Designing a minibinder against a Salegentibacter F5/8 type C domain

The target is an F5/8 type C domain-containing protein from Salegentibacter, possibly a single domain of a larger chain. The site of interest combines several strands with a nearby stretch of helix and loop, and it includes both hydrophobic and acidic side chains.

The target sequence: MNKNDDAEKIIDADENSVWTKQGKLPQEVIVDLGKTYNLKGFTYLPQQSRWLQGVIADYEFMLSENGKQWQKVSEGEFSNIKNNPIEQLIEFKTTKARYFKFVGKRSADDTEVFGIAEIGVITE

The starting binder, 87 residues long: PLFELTATLTLDGDEVRVEARLLSRDRLRATATRGDDAPREIEISRIENPTPARIRARVRQFLRREYGFDGWFVRIPGGKFQFLRFQ

Nothing here is measured in a laboratory: every structure and every outcome is computed. All mutations are in the binder, and each variant is built on the best design so far. The starting design has no reliably predicted position on the target.

The first variant changes Arg58 to Tyr in the binder's first helix and Gln82 to His in its sixth strand. Without a reliable pose, neither original residue has known contacts. Computed against the starting design, the pair is flat for binding. The pose remains uncertain, so we learn little about either position, and both mutations are dropped.

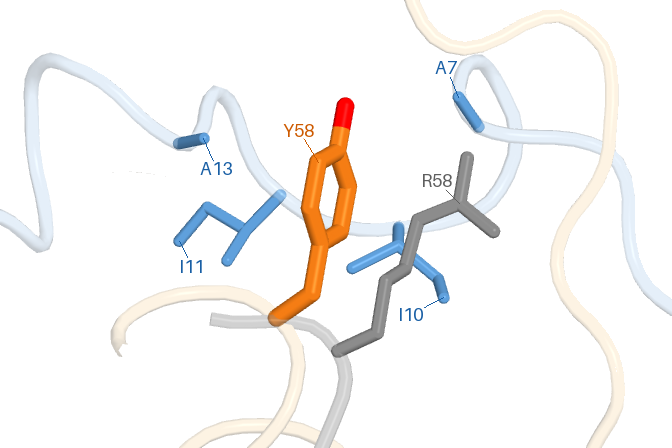
Arg58 to Tyr with target Ala7, Ile10, Ile11 and Ala13; in the close-ups the old side chain is gray, the new one orange and the target's residues blue. These views use one predicted model apiece and draw its polar contacts as dashes; the description keeps to bonds found in a majority of the models.

Next comes Trp72 to Leu in the fifth strand, again with no contacts we can assign to the old residue. The prediction is an improvement, and Leu72 is kept. The binder now settles on the target, with Leu72 against target Ile116. A smaller, branched side chain may fit this hydrophobic spot where the broad indole ring could not.

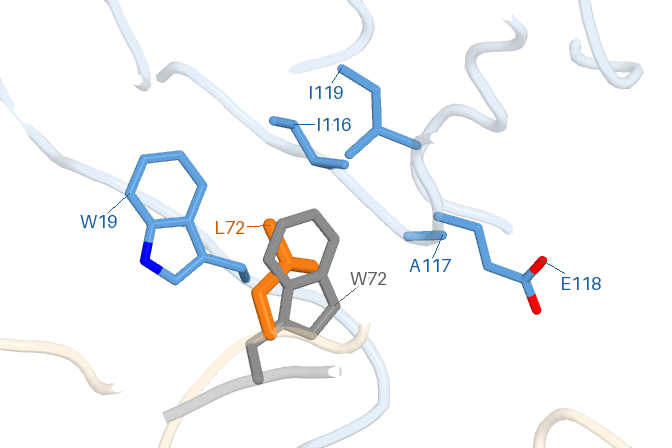
Trp72 to Leu with target Trp19, Ile116, Ala117, Glu118 and Ile119.

Now take Arg54 to Leu together with Phe86 to Leu. Arg54, in the first helix, forms a salt bridge with target Asp14, and Phe86, in a loop, rests on target Trp19. With both mutations, the target is expected to be held about as tightly as before, so neither is kept. Leu54 only grazes target Ala13, while Leu86 still covers Trp19. The binder shifts, and its Arg60 gains a hydrogen bond to the backbone of target Val18, perhaps offsetting the lost bridge.

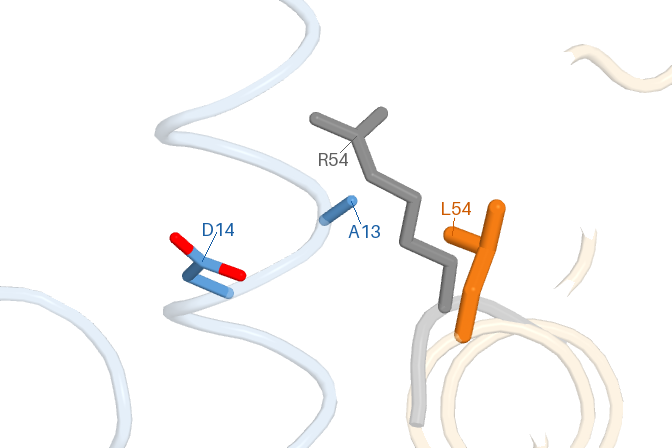
Arg54 to Leu with target Ala13 and Asp14.

Ile76, in the fifth strand, makes only light contact with target Leu33. Changing Ile76 to Leu comes out level for computed binding and is not retained. The pose moves and binder Leu72 reaches target Ile119, but Leu76 merely brushes target Tyr37. Rearranging a side chain of the same size seems to leave this patch just as poorly filled.

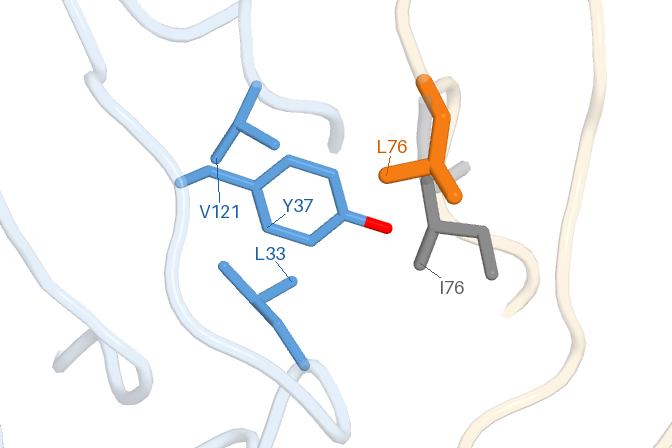
Ile76 to Leu with target Leu33, Tyr37 and Val121.

Another variant at this lightly engaged position is Ile76 to Phe. It is predicted to be a large improvement and becomes the best design so far. Phe76 lies against target Leu33, Tyr37 and Val121, suggesting that the larger ring spans a hydrophobic patch that Ile and Leu hardly reach. The binder also repositions. Its Glu41 and Ile42 meet target Ala7 and Ile10, and its Glu43 pairs backbone to backbone with target Glu8. In exchange, binder Val74 leaves target Val31 and Phe100, and binder Arg75 loses its salt bridge to target Glu118.

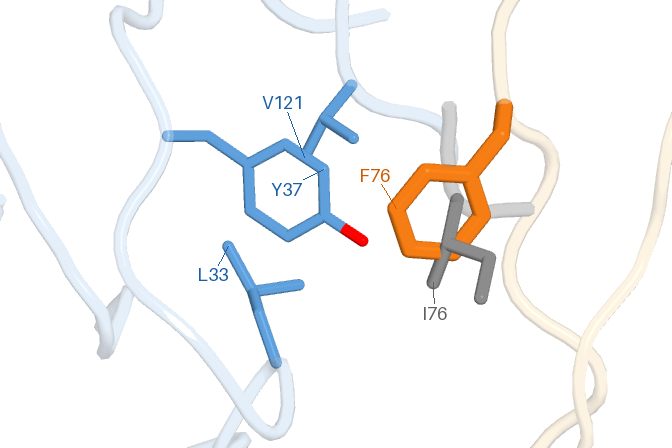
Ile76 to Phe with target Leu33, Tyr37 and Val121.

Arg56, in the first helix, forms a salt bridge with target Glu118. Should we change Arg56 to Lys, the target is predicted to be held far more weakly, so Arg stays. Lys56 still makes the bridge, but the pose shifts. Binder Val74 and Arg75 regain contacts, while binder residues 41 to 43 lose theirs. Preserving a charge evidently need not preserve the surrounding geometry.

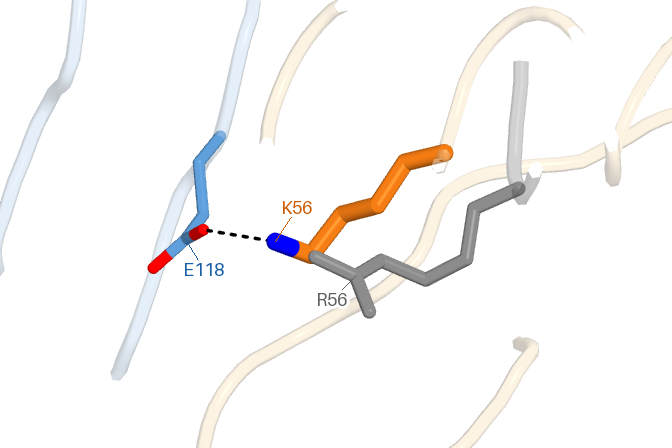
Arg56 to Lys with target Glu118.

Consider Lys80 to Glu, in the sixth strand, where the lysine has no lasting contact with the target. The computed effect on binding is negative, and the mutation is discarded. Glu80 makes no lasting contact either, though binder Arg65 loses a salt bridge to target Glu8. Reversing a charge may be unfavorable near an acidic surface, but local contacts do not explain the result.

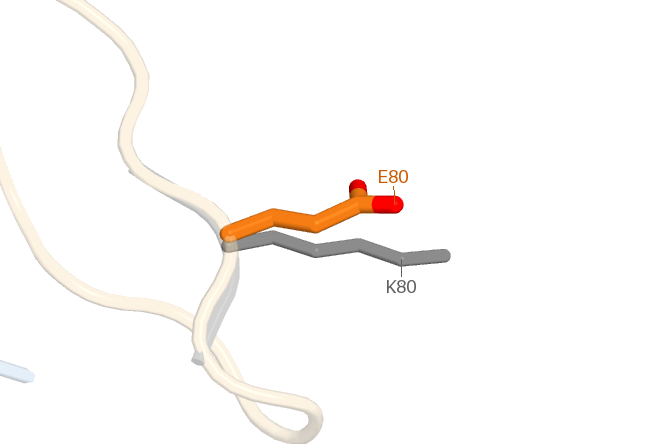
Lys80 to Glu, with no target residue near enough to draw.

Phe83, on the same strand, also has no steady partner on the target. Phe83 to Leu gives a predicted improvement and is carried forward. Leu83 stays out of contact, and the differences appear in the binder's first helix. Arg54 and Arg58 gain hydrogen bonds to target Ser17, and Arg58 leans on target Asn16, while Gln61 loses its bond to the Asn16 backbone. The effect is presumably indirect, perhaps through the binder's internal packing.

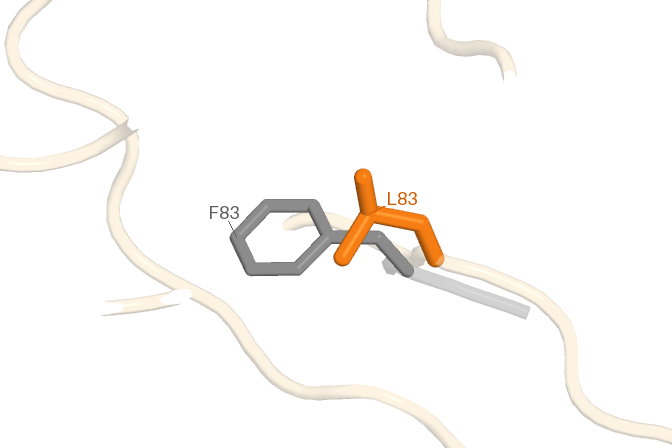
Phe83 to Leu, with no target residue near enough to draw.

The next variant combines Arg56 to Lys with Leu84 to Val. Arg56 bridges to target Glu118, and Leu84, in the sixth strand, touches target Val31 and Leu33. With this pair the modelled hold on the target is far weaker, and both are dropped. Lys56 keeps the bridge, but the shorter Val84 reaches only Val31. The pose shifts, bringing new helix contacts with target Asp14 and Asn16 while binder Ile42 and Glu43 lose contacts. The two mutations cannot be separated from this variant alone.

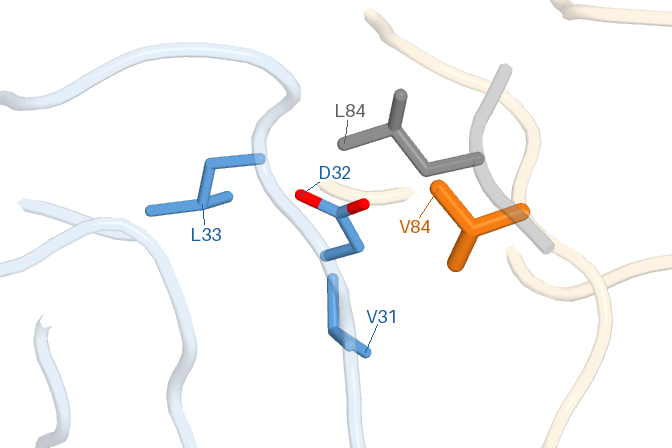
Leu84 to Val with target Val31, Asp32 and Leu33.

Arg56 to Lys is then made by itself, again replacing the partner of target Glu118, now with Leu83 present. Computed against the best design so far, it is strongly negative for binding and is not kept. The bridge survives and binder Arg75 adds its own, but binder Glu43 loses backbone pairing with target Glu8 and Ile10, and binder Ile44 leaves Ile10. The previous variant therefore did not need Val84 to suffer a large loss.

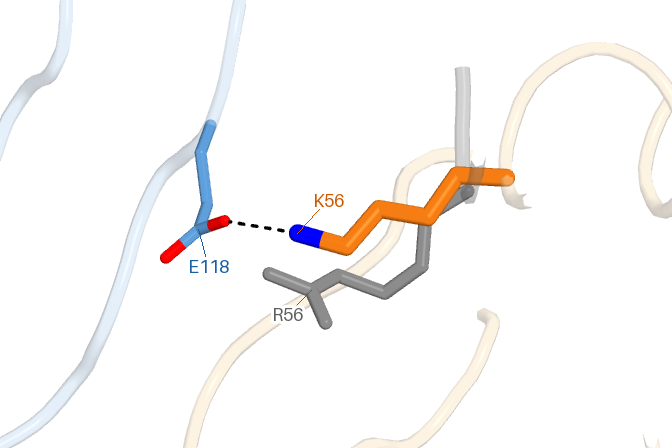
Arg56 to Lys with target Glu118.

At the binder's C-terminus, Gln87 pairs its backbone with target Ile30 and lies against Ile30 and Asp32. Gln87 to Glu brings no real predicted change, so Gln remains. Glu87 preserves the Ile30 contacts but puts a negative charge beside Asp32. Any repulsion may be balanced elsewhere, as binder Arg54 and Arg58 trade other contacts for salt bridges with target Asp14.

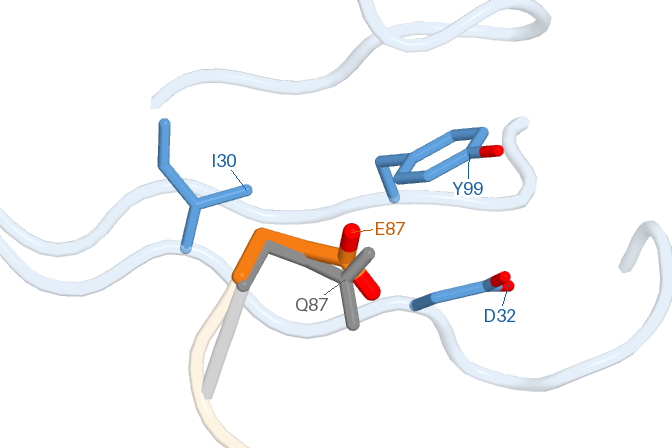
Gln87 to Glu with target Ile30, Asp32 and Tyr99.

Arg25 sits in a binder loop and has no steady contact with the target. If we change Arg25 to Pro, the expected grip is about the same, and the mutation is set aside. Pro25 likewise stays clear, with only modest contact gains elsewhere. A loop away from the interface can plausibly absorb proline's rigid backbone.

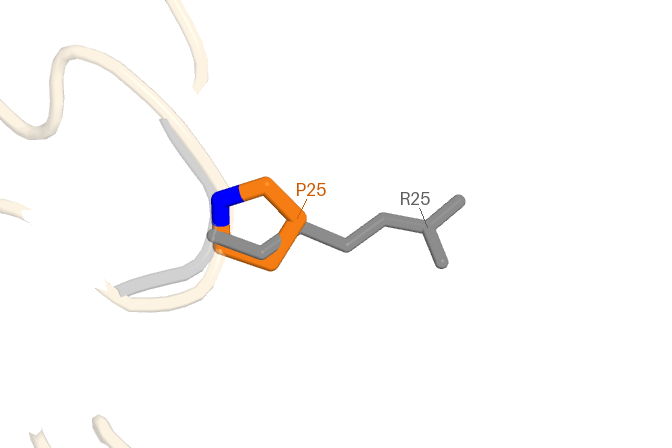
Arg25 to Pro, with no target residue near enough to draw.

Now pair Ile44 to Trp with Arg58 to Asn. Ile44, in the fourth strand, rests on target Ile10 and Asp12. Arg58 forms a salt bridge with Asp12, lies along target Asn16 and Ser17, and hydrogen bonds to Ser17. Together the mutations are predicted to be negative for binding, and neither is retained. The binder moves, Trp44 finds no steady partner, and Asn58 only skims target Ala13. Either the bulk of Trp or the loss of Arg's reach and charge could be responsible.

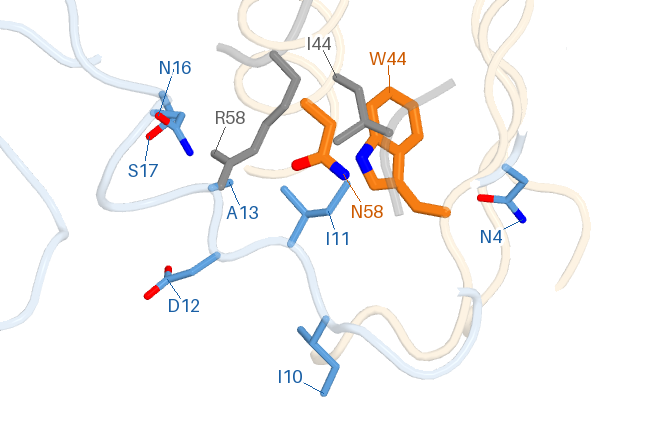
Ile44 to Trp and Arg58 to Asn with target residues including Ile10, Asp12, Ala13, Asn16 and Ser17.

Phe76 to Ala replaces the ring that currently sits on target Tyr37 and Val121. The prediction is a large regression, so Phe stays. The variant no longer has a reliable pose at all. A methyl group can cover little of this patch, which supports the idea that the ring anchors the binder.

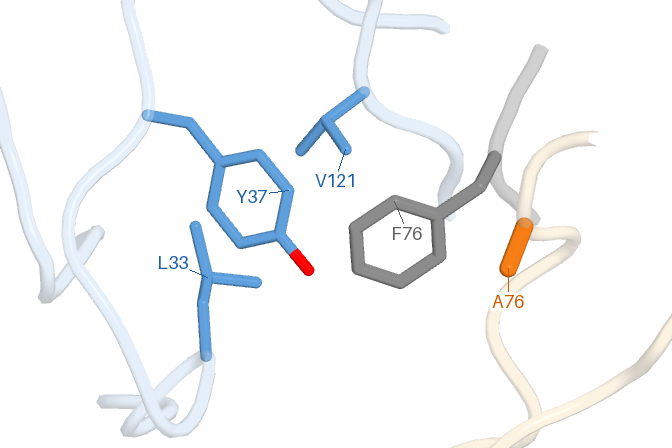
Phe76 to Ala, laid onto the earlier design's pose, with target Leu33, Tyr37 and Val121.

Another pairing is Arg56 to Lys with Phe81 to Leu. Arg56 bridges to target Glu118, which Phe81, in the sixth strand, only just touches. With both adopted, the target is predicted to be held more tightly, and this becomes the best design so far. Lys56 keeps the bridge, and both it and Leu81 now press against Glu118. The pose shifts so that binder Ala57, Arg60 and Leu72 meet target Asn16, Val18 and Val29 respectively, while binder Ile42 and Glu43 lose contacts.

Lys56 alone was strongly unfavorable in this same background, so Leu81 makes the difference when Lys56 is present. The smaller side chain may let both settle around Glu118. Leu81 is not tested alone, so we cannot say whether it needs the lysine.

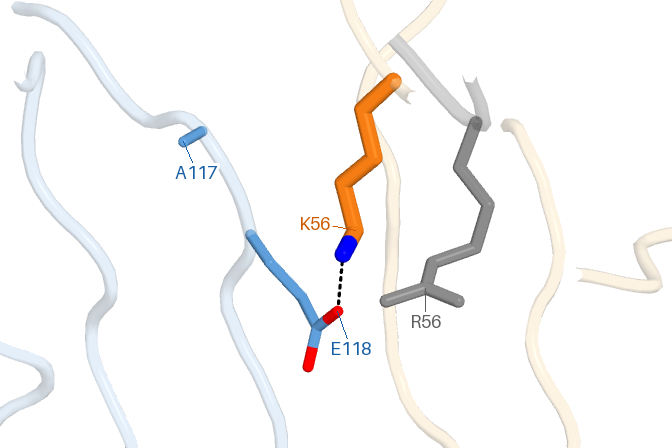
Arg56 to Lys with target Ala117 and Glu118.

In this pose Phe76 rests on target Leu33. Returning Phe76 to Ile is computed to be strongly negative for binding, and the mutation is dropped. Ile76 only brushes target Tyr37 and Val121, and as the binder shifts, its Leu72 comes off target Val29 and Ile119. The ring seems to help position the whole strand.

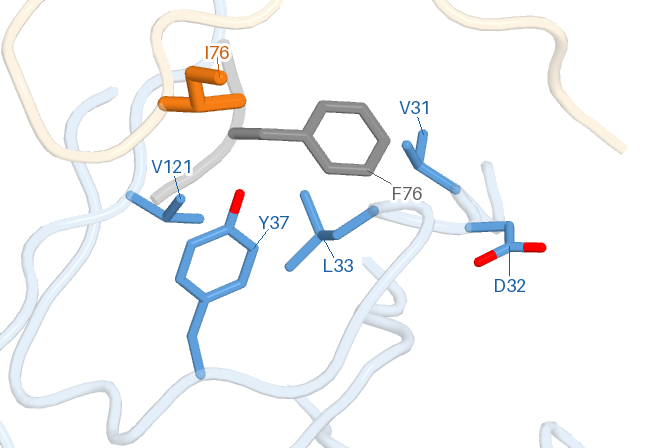
Phe76 to Ile with target Val31, Asp32, Leu33, Tyr37 and Val121.

Consider Ala57 to Tyr with Leu81 to Arg. Ala57, in the first helix, touches target Asn16, and Leu81 lies against target Glu118. The pair is a predicted regression and is not kept. Yet Tyr57 covers both Asn16 and Ser17, Arg81 adds a salt bridge to Glu118, and binder Arg75 gains one with target Glu87. These contacts do not explain the loss, though crowding by either larger side chain is possible.

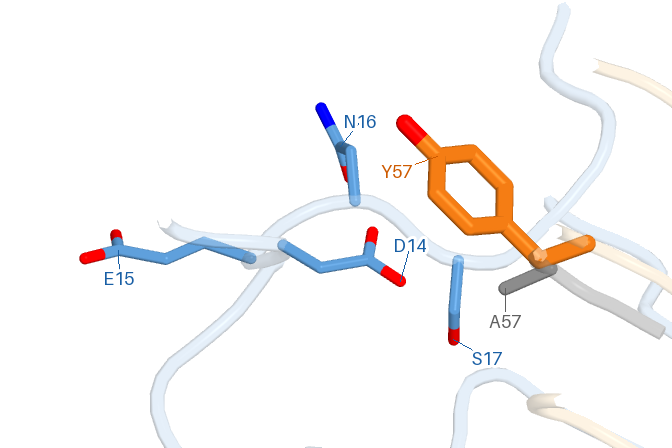
Ala57 to Tyr with target Asp14, Glu15, Asn16 and Ser17.

The best design overall carries Arg56 to Lys, Trp72 to Leu, Ile76 to Phe, Phe81 to Leu and Phe83 to Leu. Its interface is confidently modelled, and its predicted binding is far better than that of the start.

Its sequence: PLFELTATLTLDGDEVRVEARLLSRDRLRATATRGDDAPREIEISRIENPTPARIKARVRQFLRREYGFDGLFVRFPGGKLQLLRFQ

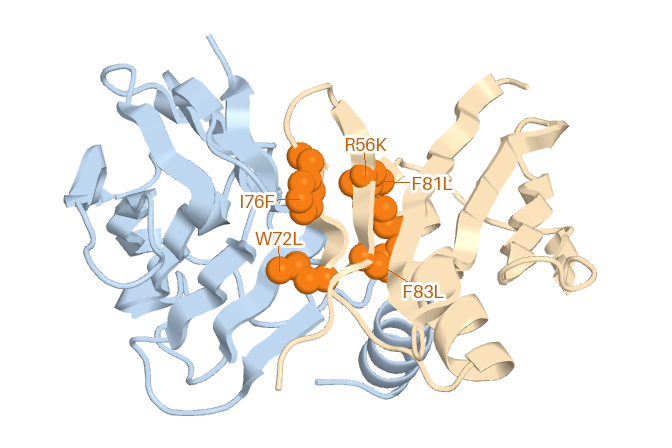
The whole complex, with the target pale blue, the binder pale orange and the side chains that differ from the start as orange spheres.

The predictions favor a binder whose fifth strand runs alongside the target, with binder Phe73 and Arg75 making backbone hydrogen bonds to target Ile119, and Arg75 also to Val121. Position 72 suits a compact hydrophobic side chain, with Leu fitting among target Trp19, Val29, Ile116 and Ile119. Position 76 has the clearest preference, for an aromatic ring by target Leu33. Binder Val74, Pro77, Leu84 and Phe86 extend the hydrophobic contact over target Val31, Phe100, Tyr37 and Trp19.

The polar surface is met by positive and hydrogen-bonding side chains. Target Glu118 takes salt bridges from binder Lys56 and Arg75, with Leu81 packed beside it. Binder Arg54, Arg58, Arg60 and Gln61 engage the target from Asp14 to Trp19, and Leu is favored at binder position 83 even without direct contact.

The predictions argue against Ala, Ile or Leu at 76, Glu at 80, and Lys56 while Phe81 remains. They also disfavor Trp44 with Asn58 and Tyr57 with Arg81, though only as pairs. For this target, a good hydrophobic fit and compatible neighbors around Glu118 appear to matter more than simply adding salt bridges.